# Minibinder variants against ribosome-binding factor A

A lone histidine sat among the isoleucines and asparagines of the β-sheet that formed the site on the target, bacterial ribosome-binding factor A. All structures and outcomes here were computed, with effects on binding read from modelled complexes and never measured.

Target sequence: MSEPSSVILNKRIKFALLKPVTKEEFIEKIVEFINGIANFLSDNGCEKIGHINFIATTDGEDYLQINITECDESPKVKDLLRKKFSKINAILNVIEFGVKKEYIDNKINEEIENIKAYFNLDNKT

Starting minibinder, 64 residues: MKFRKLTKREERLKELVKKVLREFPKVFSKKVTKEALEALLKLGGDGPPVEYAVAVKEVLKELD

This is the structural model for those sequences.
């Protein structure tokens, strides 16, 4: 009958870390970030997650890809990153139904700032 | 070229996924883009939903 509104968001994210991080530290925080977005959508009226995709590269041929393609799915991780890095460029993509674009956009921007701040605080130790 | 016939809902979702995937070459090299798209077909061991797999293959063809 009525179709839910679809939302497509694309975010380009540059992580320029003050100190190198291991890929394990980075992936752990990105998985938390991706789960946070999925949980926010579920909590705020999302009828269906079409796709949450995160792809990042340091340079050259290494990359990380994390996907959720269904509700209640654990993120699926493809990790071909080098062991340590201080710069990584990413795209976050979200296709979802039921949460207005403004709300999910605001949440995503907030979470991007939180994760950037986390990695900059690592710099103190 | 290995896909089954998609339902109307699956066709709509496929087109949304394609919009997402077309962002890859805007940020990454053609080589990384192709490898990342090909890897999507193998995520989770059982592979992705059919509309997702078809979208990936169609975008891969667009890169040629």
């Amino acid at each position: 009958m009525s179709e839910p509104s679809s939302v497509i968001l694309n975010k380009r994210i540059k992580f320029a870390l003050l100190k190198p991080v291991t890929k394990e530290e980075f992936i752990e925080k990105i998985v938390e970030f991706i789960n946070g977005i999925a949980n926010f959508l579920s909590d705020n009226g999302c009828e269906k997650i079409g796709h949450i995709n995160f792809i990042a590269t340091t340079d050259g041929e290494d990359y990380l890809q994390i996907n959720i393609t269904e509700c209640d799915e654990s993120p699926k991780v493809k990790d071909l990153l080098r062991k340590k890095f201080s710069k990584i460029n990413a795209i976050l993509n979200v296709i979802e139904f039921g949460v207005k674009k403004e709300y999910i956009d605001n949440k995503i921007n907030e979470e991007i700032e939180n994760i950037k701040a986390y990695f900059n605080l690592d710099n103190k130790t | 070229m290995k896909f089954r016939k998609l339902t109307k809902r699956e066709e709509r979702l496929k087109e949304l996924v394609k919009k997402v995937l077309r962002e890859f070459p805007k940020v990454f090299s053609k080589k990384v883009t192709k490898e990342a798209l090909e890897a999507l077909l193998k995520l989770g061991g059982d592979g992705p939903p059919v509309e997702y797999a078809v979208a990936v293959k169609e975008v891969l063809k667009e890169l040629d």

Each trial mutated the best design so far, and mutations were carried forward only when the variant ranked better.

## Trial 1: Ala39Glu

With Ala39Glu, predicted affinity rose sharply. The starting binder could not be placed reliably on the target, whereas the new glutamate in helix 2 lay against target Gln65 and formed a salt bridge with Lys78. That charge pair probably helped fix the helix in place. Glu39 was kept.

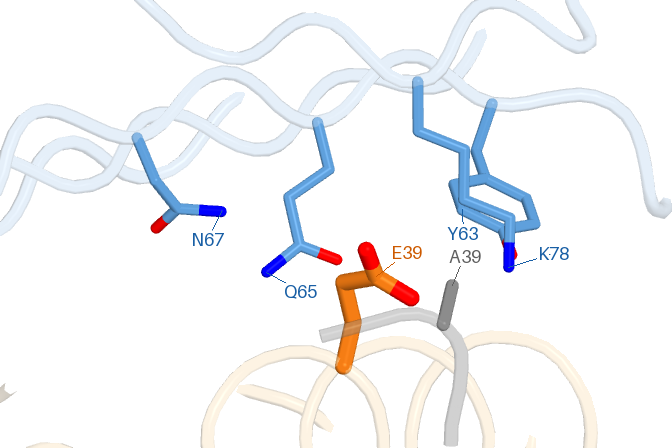
Ala39Glu, with the old side chain gray, the new one orange, and target Tyr63, Gln65, Asn67 and Lys78 blue. Throughout, dashed lines are the polar contacts of just the one model drawn; a bond that most other predictions lack is treated as absent in the text.

## Trial 2: Val27Leu/Leu40His

Val27Leu/Leu40His ranked far worse. In helix 1, Leu27 retained valine's contacts with target Arg12, Asn89 and Ile91. In helix 2, His40 stayed against target His51 and Asn53 and added hydrogen bonds to Asn53 and Gln65. Binder Phe28, however, lost target Ile91, and binder Arg9 its salt bridge to Glu3. Either mutation may have disturbed the fit.

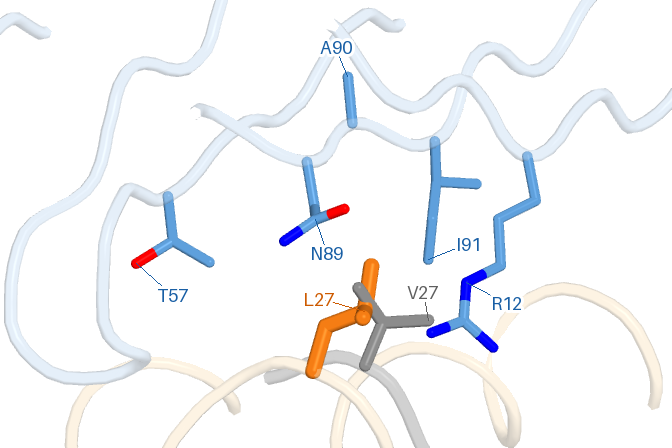
Val27Leu beside target Arg12, Asn89 and Ile91.

## Trial 3: Glu23Arg

Glu23Arg made the design far less likely to bind, by the model. Glu23 in helix 1 had formed a salt bridge with target Arg12, and with arginine there no dependable complex emerged. Repulsion between the positive charges was the likely cause.

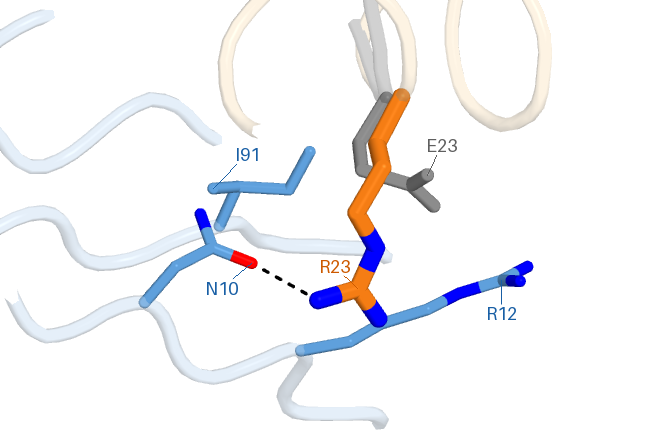
Glu23Arg with target Asn10, Arg12 and Ile91.

## Trial 4: Glu35Arg

Predicted affinity fell steeply with Glu35Arg. This helix 2 position still touched target Tyr63 but no longer hydrogen-bonded to it, and binder Glu39 lost both Gln65 and Lys78 of the target. A carboxylate readily accepts a hydrogen bond from tyrosine, which may have steadied this stretch of helix.

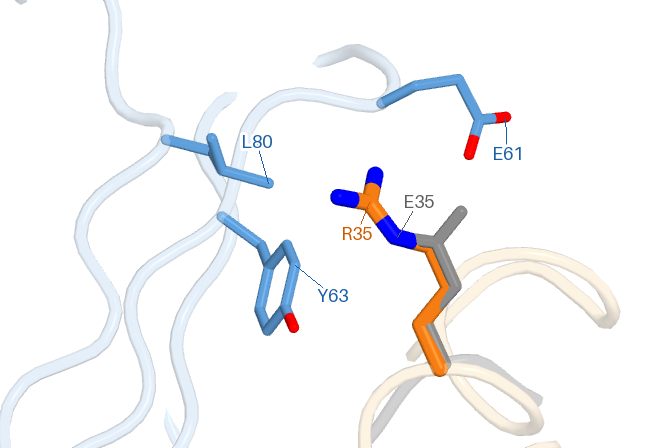
Glu35Arg near target Glu61, Tyr63 and Leu80.

## Trial 5: Leu43Ser

The Leu43Ser variant was expected to be a weaker binder. Leucine in helix 2 had rested on target His51 and Asn67, while serine only grazed Thr69. Binder Ala36 also lost its backbone hydrogen bond to target Gln65. Serine was probably too small and polar to cover this surface.

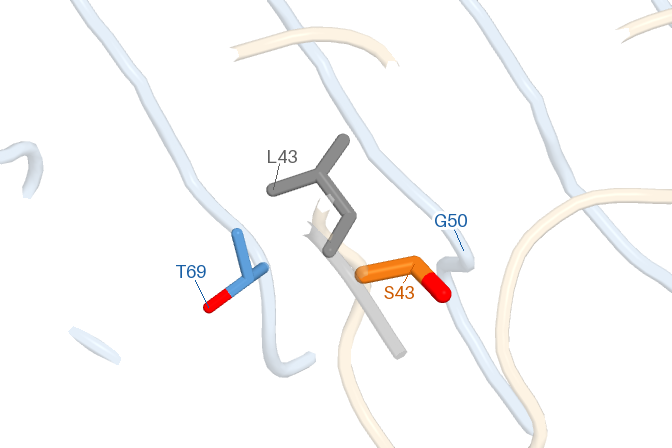
Leu43Ser by target Gly50 and Thr69, with the old binder laid onto the new pose.

## Trial 6: Phe24Val

Phe24Val was inferior by the score. The helix 1 ring had spanned target Ile55 and Ile91, but valine reached only Ile55, presumably leaving part of this hydrophobic patch uncovered.

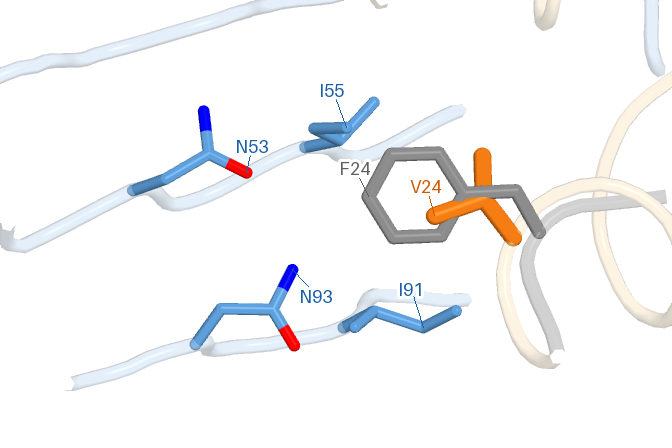
Phe24Val with target Asn53, Ile55, Ile91 and Asn93.

## Trial 7: Gly44Val/Gly47Lys

Gly44Val/Gly47Lys ranked better. Val44 in helix 2 brushed target His51 and Thr69, where glycine had made no lasting contact. In the following loop, position 47 traded faint contacts with target Gly50 and Thr69 for a salt bridge to Glu70, and binder Asp46 no longer sat near that like charge. Better charge matching plausibly helped, though neither mutation was tested alone. Both were carried forward.

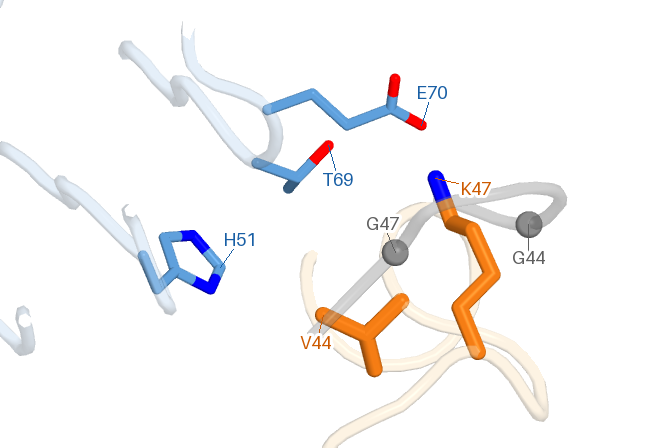
Gly44Val/Gly47Lys by target His51, Thr69 and Glu70, with the old binder laid onto the new pose.

## Trial 8: Arg9Tyr/Leu43Gln

Arg9Tyr/Leu43Gln lowered predicted affinity. Arg9 in helix 1 had lain against target Glu3 and hydrogen-bonded to the Pro4 backbone, whereas tyrosine only skimmed these and Phe97. Gln43 kept leucine's contacts with target Asn67 and Lys76. The lost hydrogen bond, the added polarity at 43, or both could have been responsible.

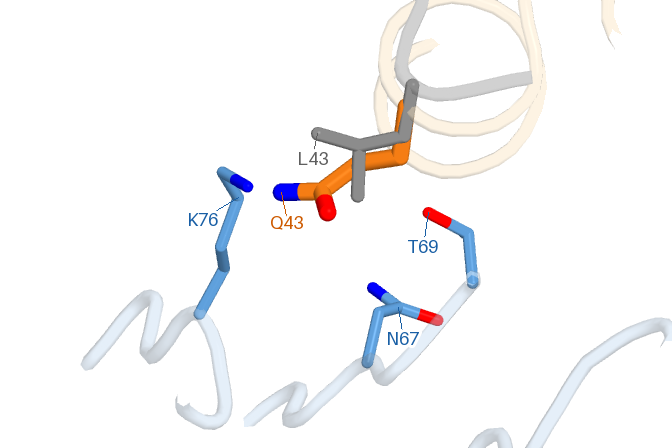
Leu43Gln beside target Asn67, Thr69 and Lys76.

## Trial 9: Pro49Ala

Pro49Ala left the ranking about the same and was not kept. Neither residue at this loop position held a consistent target contact in this comparison, which may explain the tolerance.

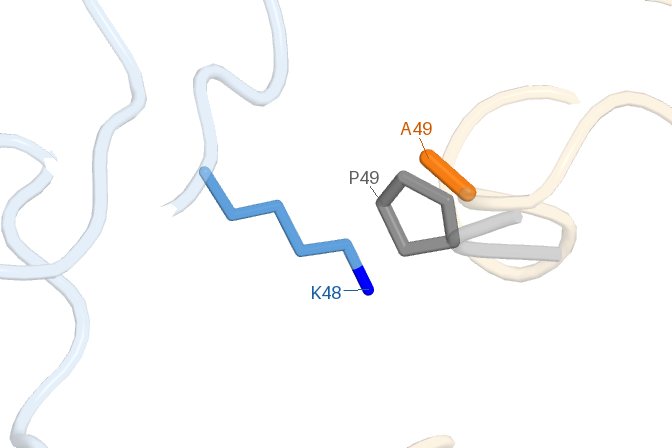
Pro49Ala with target Lys48.

## Trial 10: Phe24Met/Leu40Lys

By the model, Phe24Met/Leu40Lys was far less likely to bind. Like valine before it, Met24 held target Ile55 but lost Ile91. Lys40 exchanged leucine's contact with target His51 for a hydrogen bond to Asn53. Poorer packing on both helices seemed the likely cost, although the two effects were not separated.

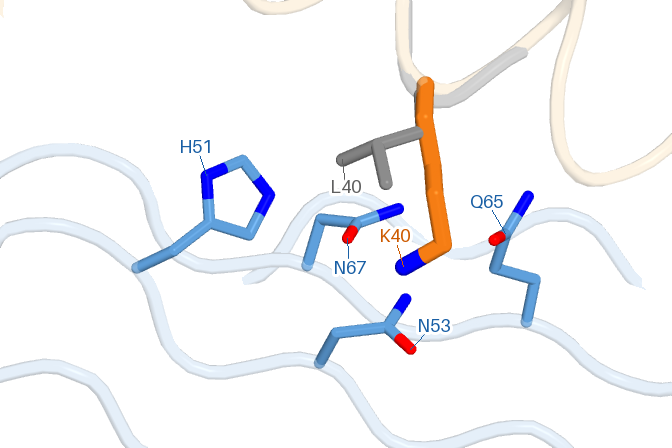
Leu40Lys among target His51, Asn53, Gln65 and Asn67.

## Trial 11: Phe24Tyr/Gly45Lys

Phe24Tyr/Gly45Lys was expected to be a stronger binder. Tyrosine preserved the ring's contacts with target Ile55 and Ile91 and added a hydrogen bond to Asn53, apparently suiting a hydrophobic patch with a polar rim. Position 45 in helix 2 had no stable target contact before or after, though an indirect contribution remained possible. Both mutations were kept, even though binder Glu39 lost its salt bridge to target Lys78.

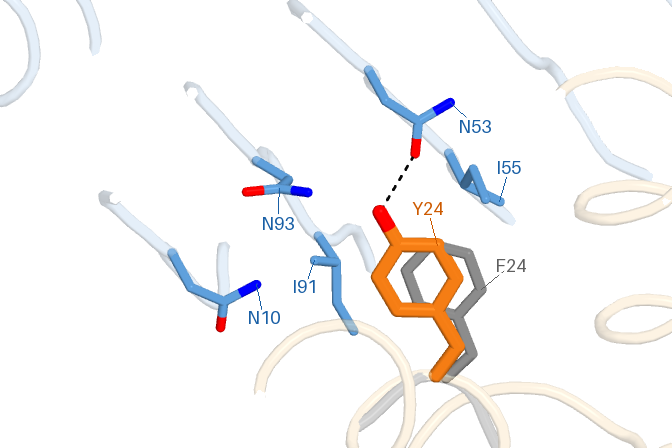
Phe24Tyr with target Asn53, Ile55 and Ile91.

## Trial 12: Val32His/Ala36Tyr

Val32His/Ala36Tyr was far inferior by the score. In helix 2, Val32 had sat against target Glu61 and Tyr63, while Ala36 touched Ile55 and hydrogen-bonded through its backbone to Gln65. The variant had no reliable binding position, suggesting that this close approach lacked room for one or both rings.

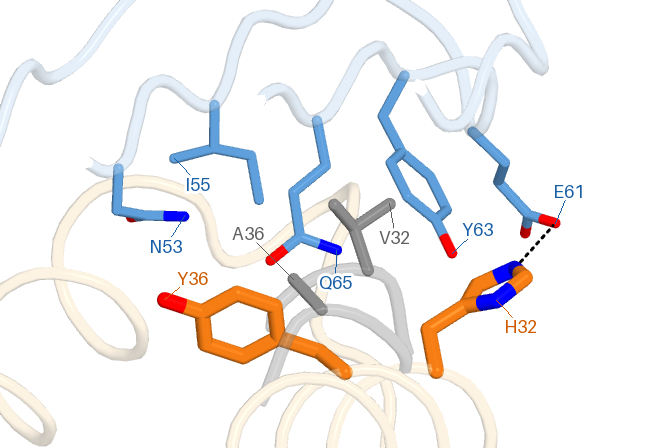
Val32His/Ala36Tyr near target Ile55, Glu61, Tyr63 and Gln65.

## Trial 13: Val27Gln/Val32Arg

With Val27Gln/Val32Arg, the design ranked far worse. Val27 had contacted target Arg12 and Ile91, and Val32 target Glu61 and Tyr63. Afterwards the model could not dock the binder convincingly. Longer, polar side chains probably fitted poorly at one or both sites.

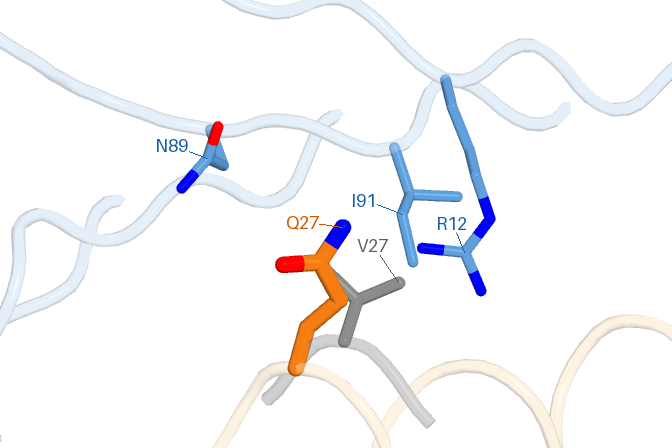
Val27Gln beside target Arg12, Asn89 and Ile91.

## Trial 14: Glu23Met/Val27Asp

Glu23Met/Val27Asp brought a large fall in predicted affinity. Met23 gave up the salt bridge to target Arg12 and instead lay along Asn10, Lys11, Arg12 and Asn93. Asp27 left target Arg12 and Ile91 for Asp59 and Gly60 as the binder shifted, and other helix 1 contacts broke. Losing the charge pair or placing a charge near Ile91 could have driven the move.

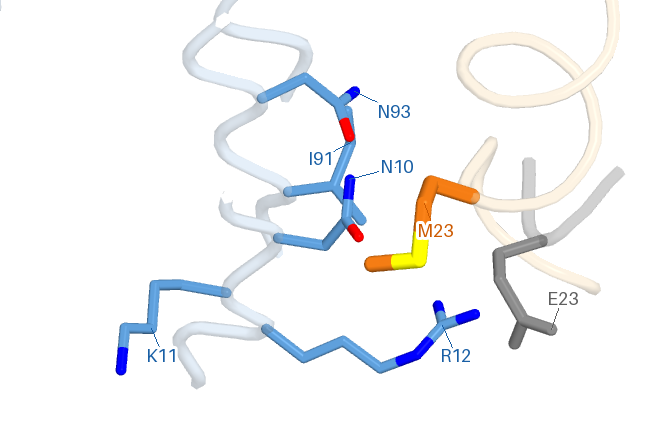
Glu23Met with target Asn10, Lys11, Arg12 and Asn93.

## Trial 15: Leu16Glu/Tyr52Ile

Leu16Glu/Tyr52Ile was superior by the score. Glu16 in helix 1 only brushed target Ile8, on which leucine had rested. In helix 3, Ile52 kept tyrosine's contact with target Ile95 and met Gly50 in place of His51. These contacts did not clearly explain the gain. Both mutations were carried forward.

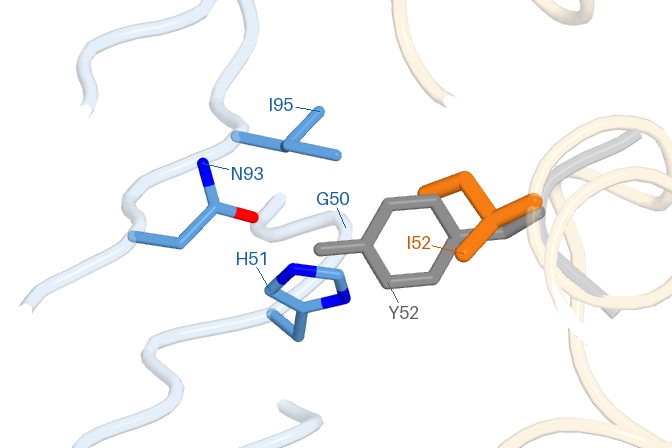
Tyr52Ile near target Gly50, His51, Asn93 and Ile95.

## Trial 16: Val17Asp/Phe28Arg

Val17Asp/Phe28Arg was expected to be a much weaker binder. Asp17 in helix 1 remained against target Ile95. In the following loop, Phe28 had covered target Ile55, Thr57, Ala90 and Ile91, of which arginine retained only Thr57. Both mutations brought charge to largely nonpolar surfaces, a probable penalty.

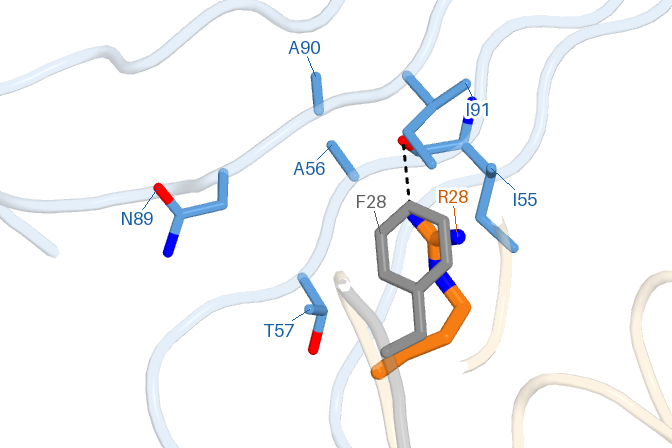
Phe28Arg with target Ile55, Thr57, Ala90 and Ile91.

## Trial 17: Lys26Glu/Phe28Ile

Predicted affinity hardly moved with Lys26Glu/Phe28Ile. Glu26 in helix 1 formed a salt bridge to target Arg12, where lysine had lacked a regular partner. Ile28 retained target Ile55, Thr57 and Ile91 but lost Ala90, and binder Ser29 lost its hydrogen bond to target Glu61. Gains and losses may have cancelled, and neither mutation was kept.

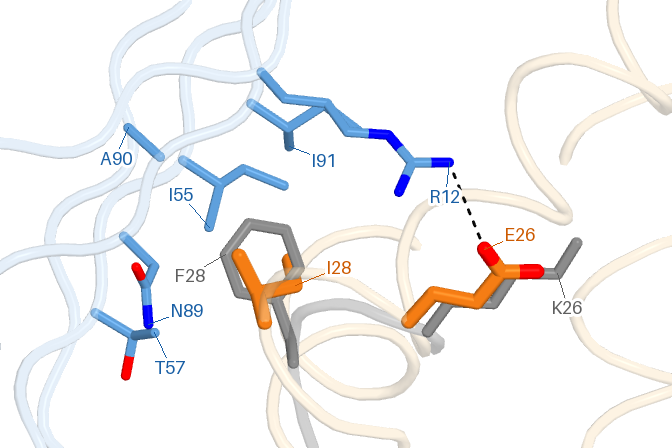
Lys26Glu/Phe28Ile beside target Arg12, Ile55, Thr57 and Ile91.

## Trial 18: Glu23Asp/Phe28Ile

Glu23Asp/Phe28Ile ranked about level with the best design so far and was not adopted. Glu23 by now only skimmed target Asn10 and Ile91, and aspartate lightly touched Arg12. Ile28 again covered most of phenylalanine's patch. Conserving the charge at 23 and the hydrophobicity at 28 probably made the pair tolerable.

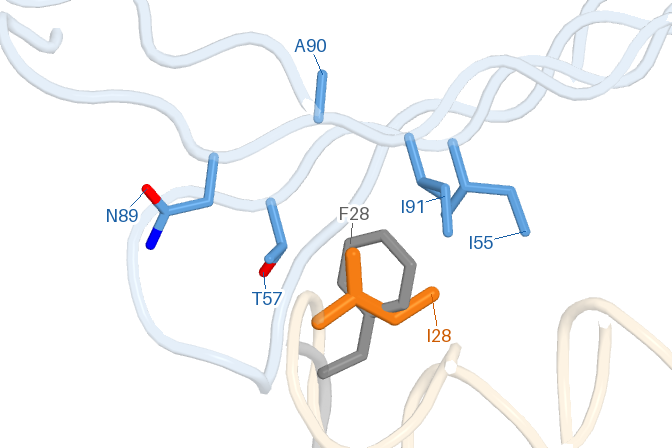
Phe28Ile with target Ile55, Thr57, Ala90 and Ile91.

## The final design

The best design overall came from trial 15 and ranked far better than the start. It carried Leu16Glu/Phe24Tyr/Ala39Glu/Gly44Val/Gly45Lys/Gly47Lys/Tyr52Ile.

Final sequence: MKFRKLTKREERLKEEVKKVLREYPKVFSKKVTKEALEELLKLVKDKPPVEIAVAVKEVLKELD

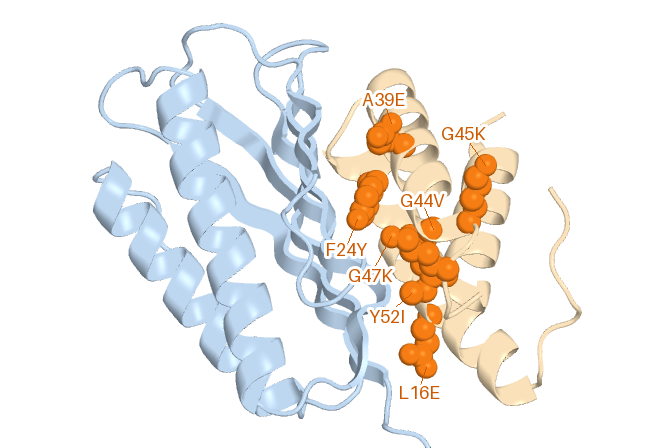
The final complex, with the target pale blue, the binder pale orange, and side chains that differ from the start as orange spheres.

## What the target wanted from a binder

The predictions favored hydrophobic cover over target Ile55 and Ile91: an aromatic ring at binder position 24, where tyrosine also reached target Asn53, valine at 27, and phenylalanine or isoleucine at 28. Binder Leu13, Val17 and Ile52 extended that cover toward target Ile8 and Ile95. Along helix 2, the better-ranked designs had compact residues at 32 and 36 and leucines at 40 and 43.

Around this core, the model favored complementary polar groups: an acid at binder position 23 near target Arg12, glutamates at 35 and 39 facing target Tyr63 and Lys78, and, as part of a paired change, lysine at 47 near target Glu70.

The predictions disfavored arginine at 23 or 35 and smaller side chains at 24 or 43. Paired mutations also argued against rings at 32 and 36 and against charges on the hydrophobic patches. New hydrogen bonds did not rescue variants that lost core packing.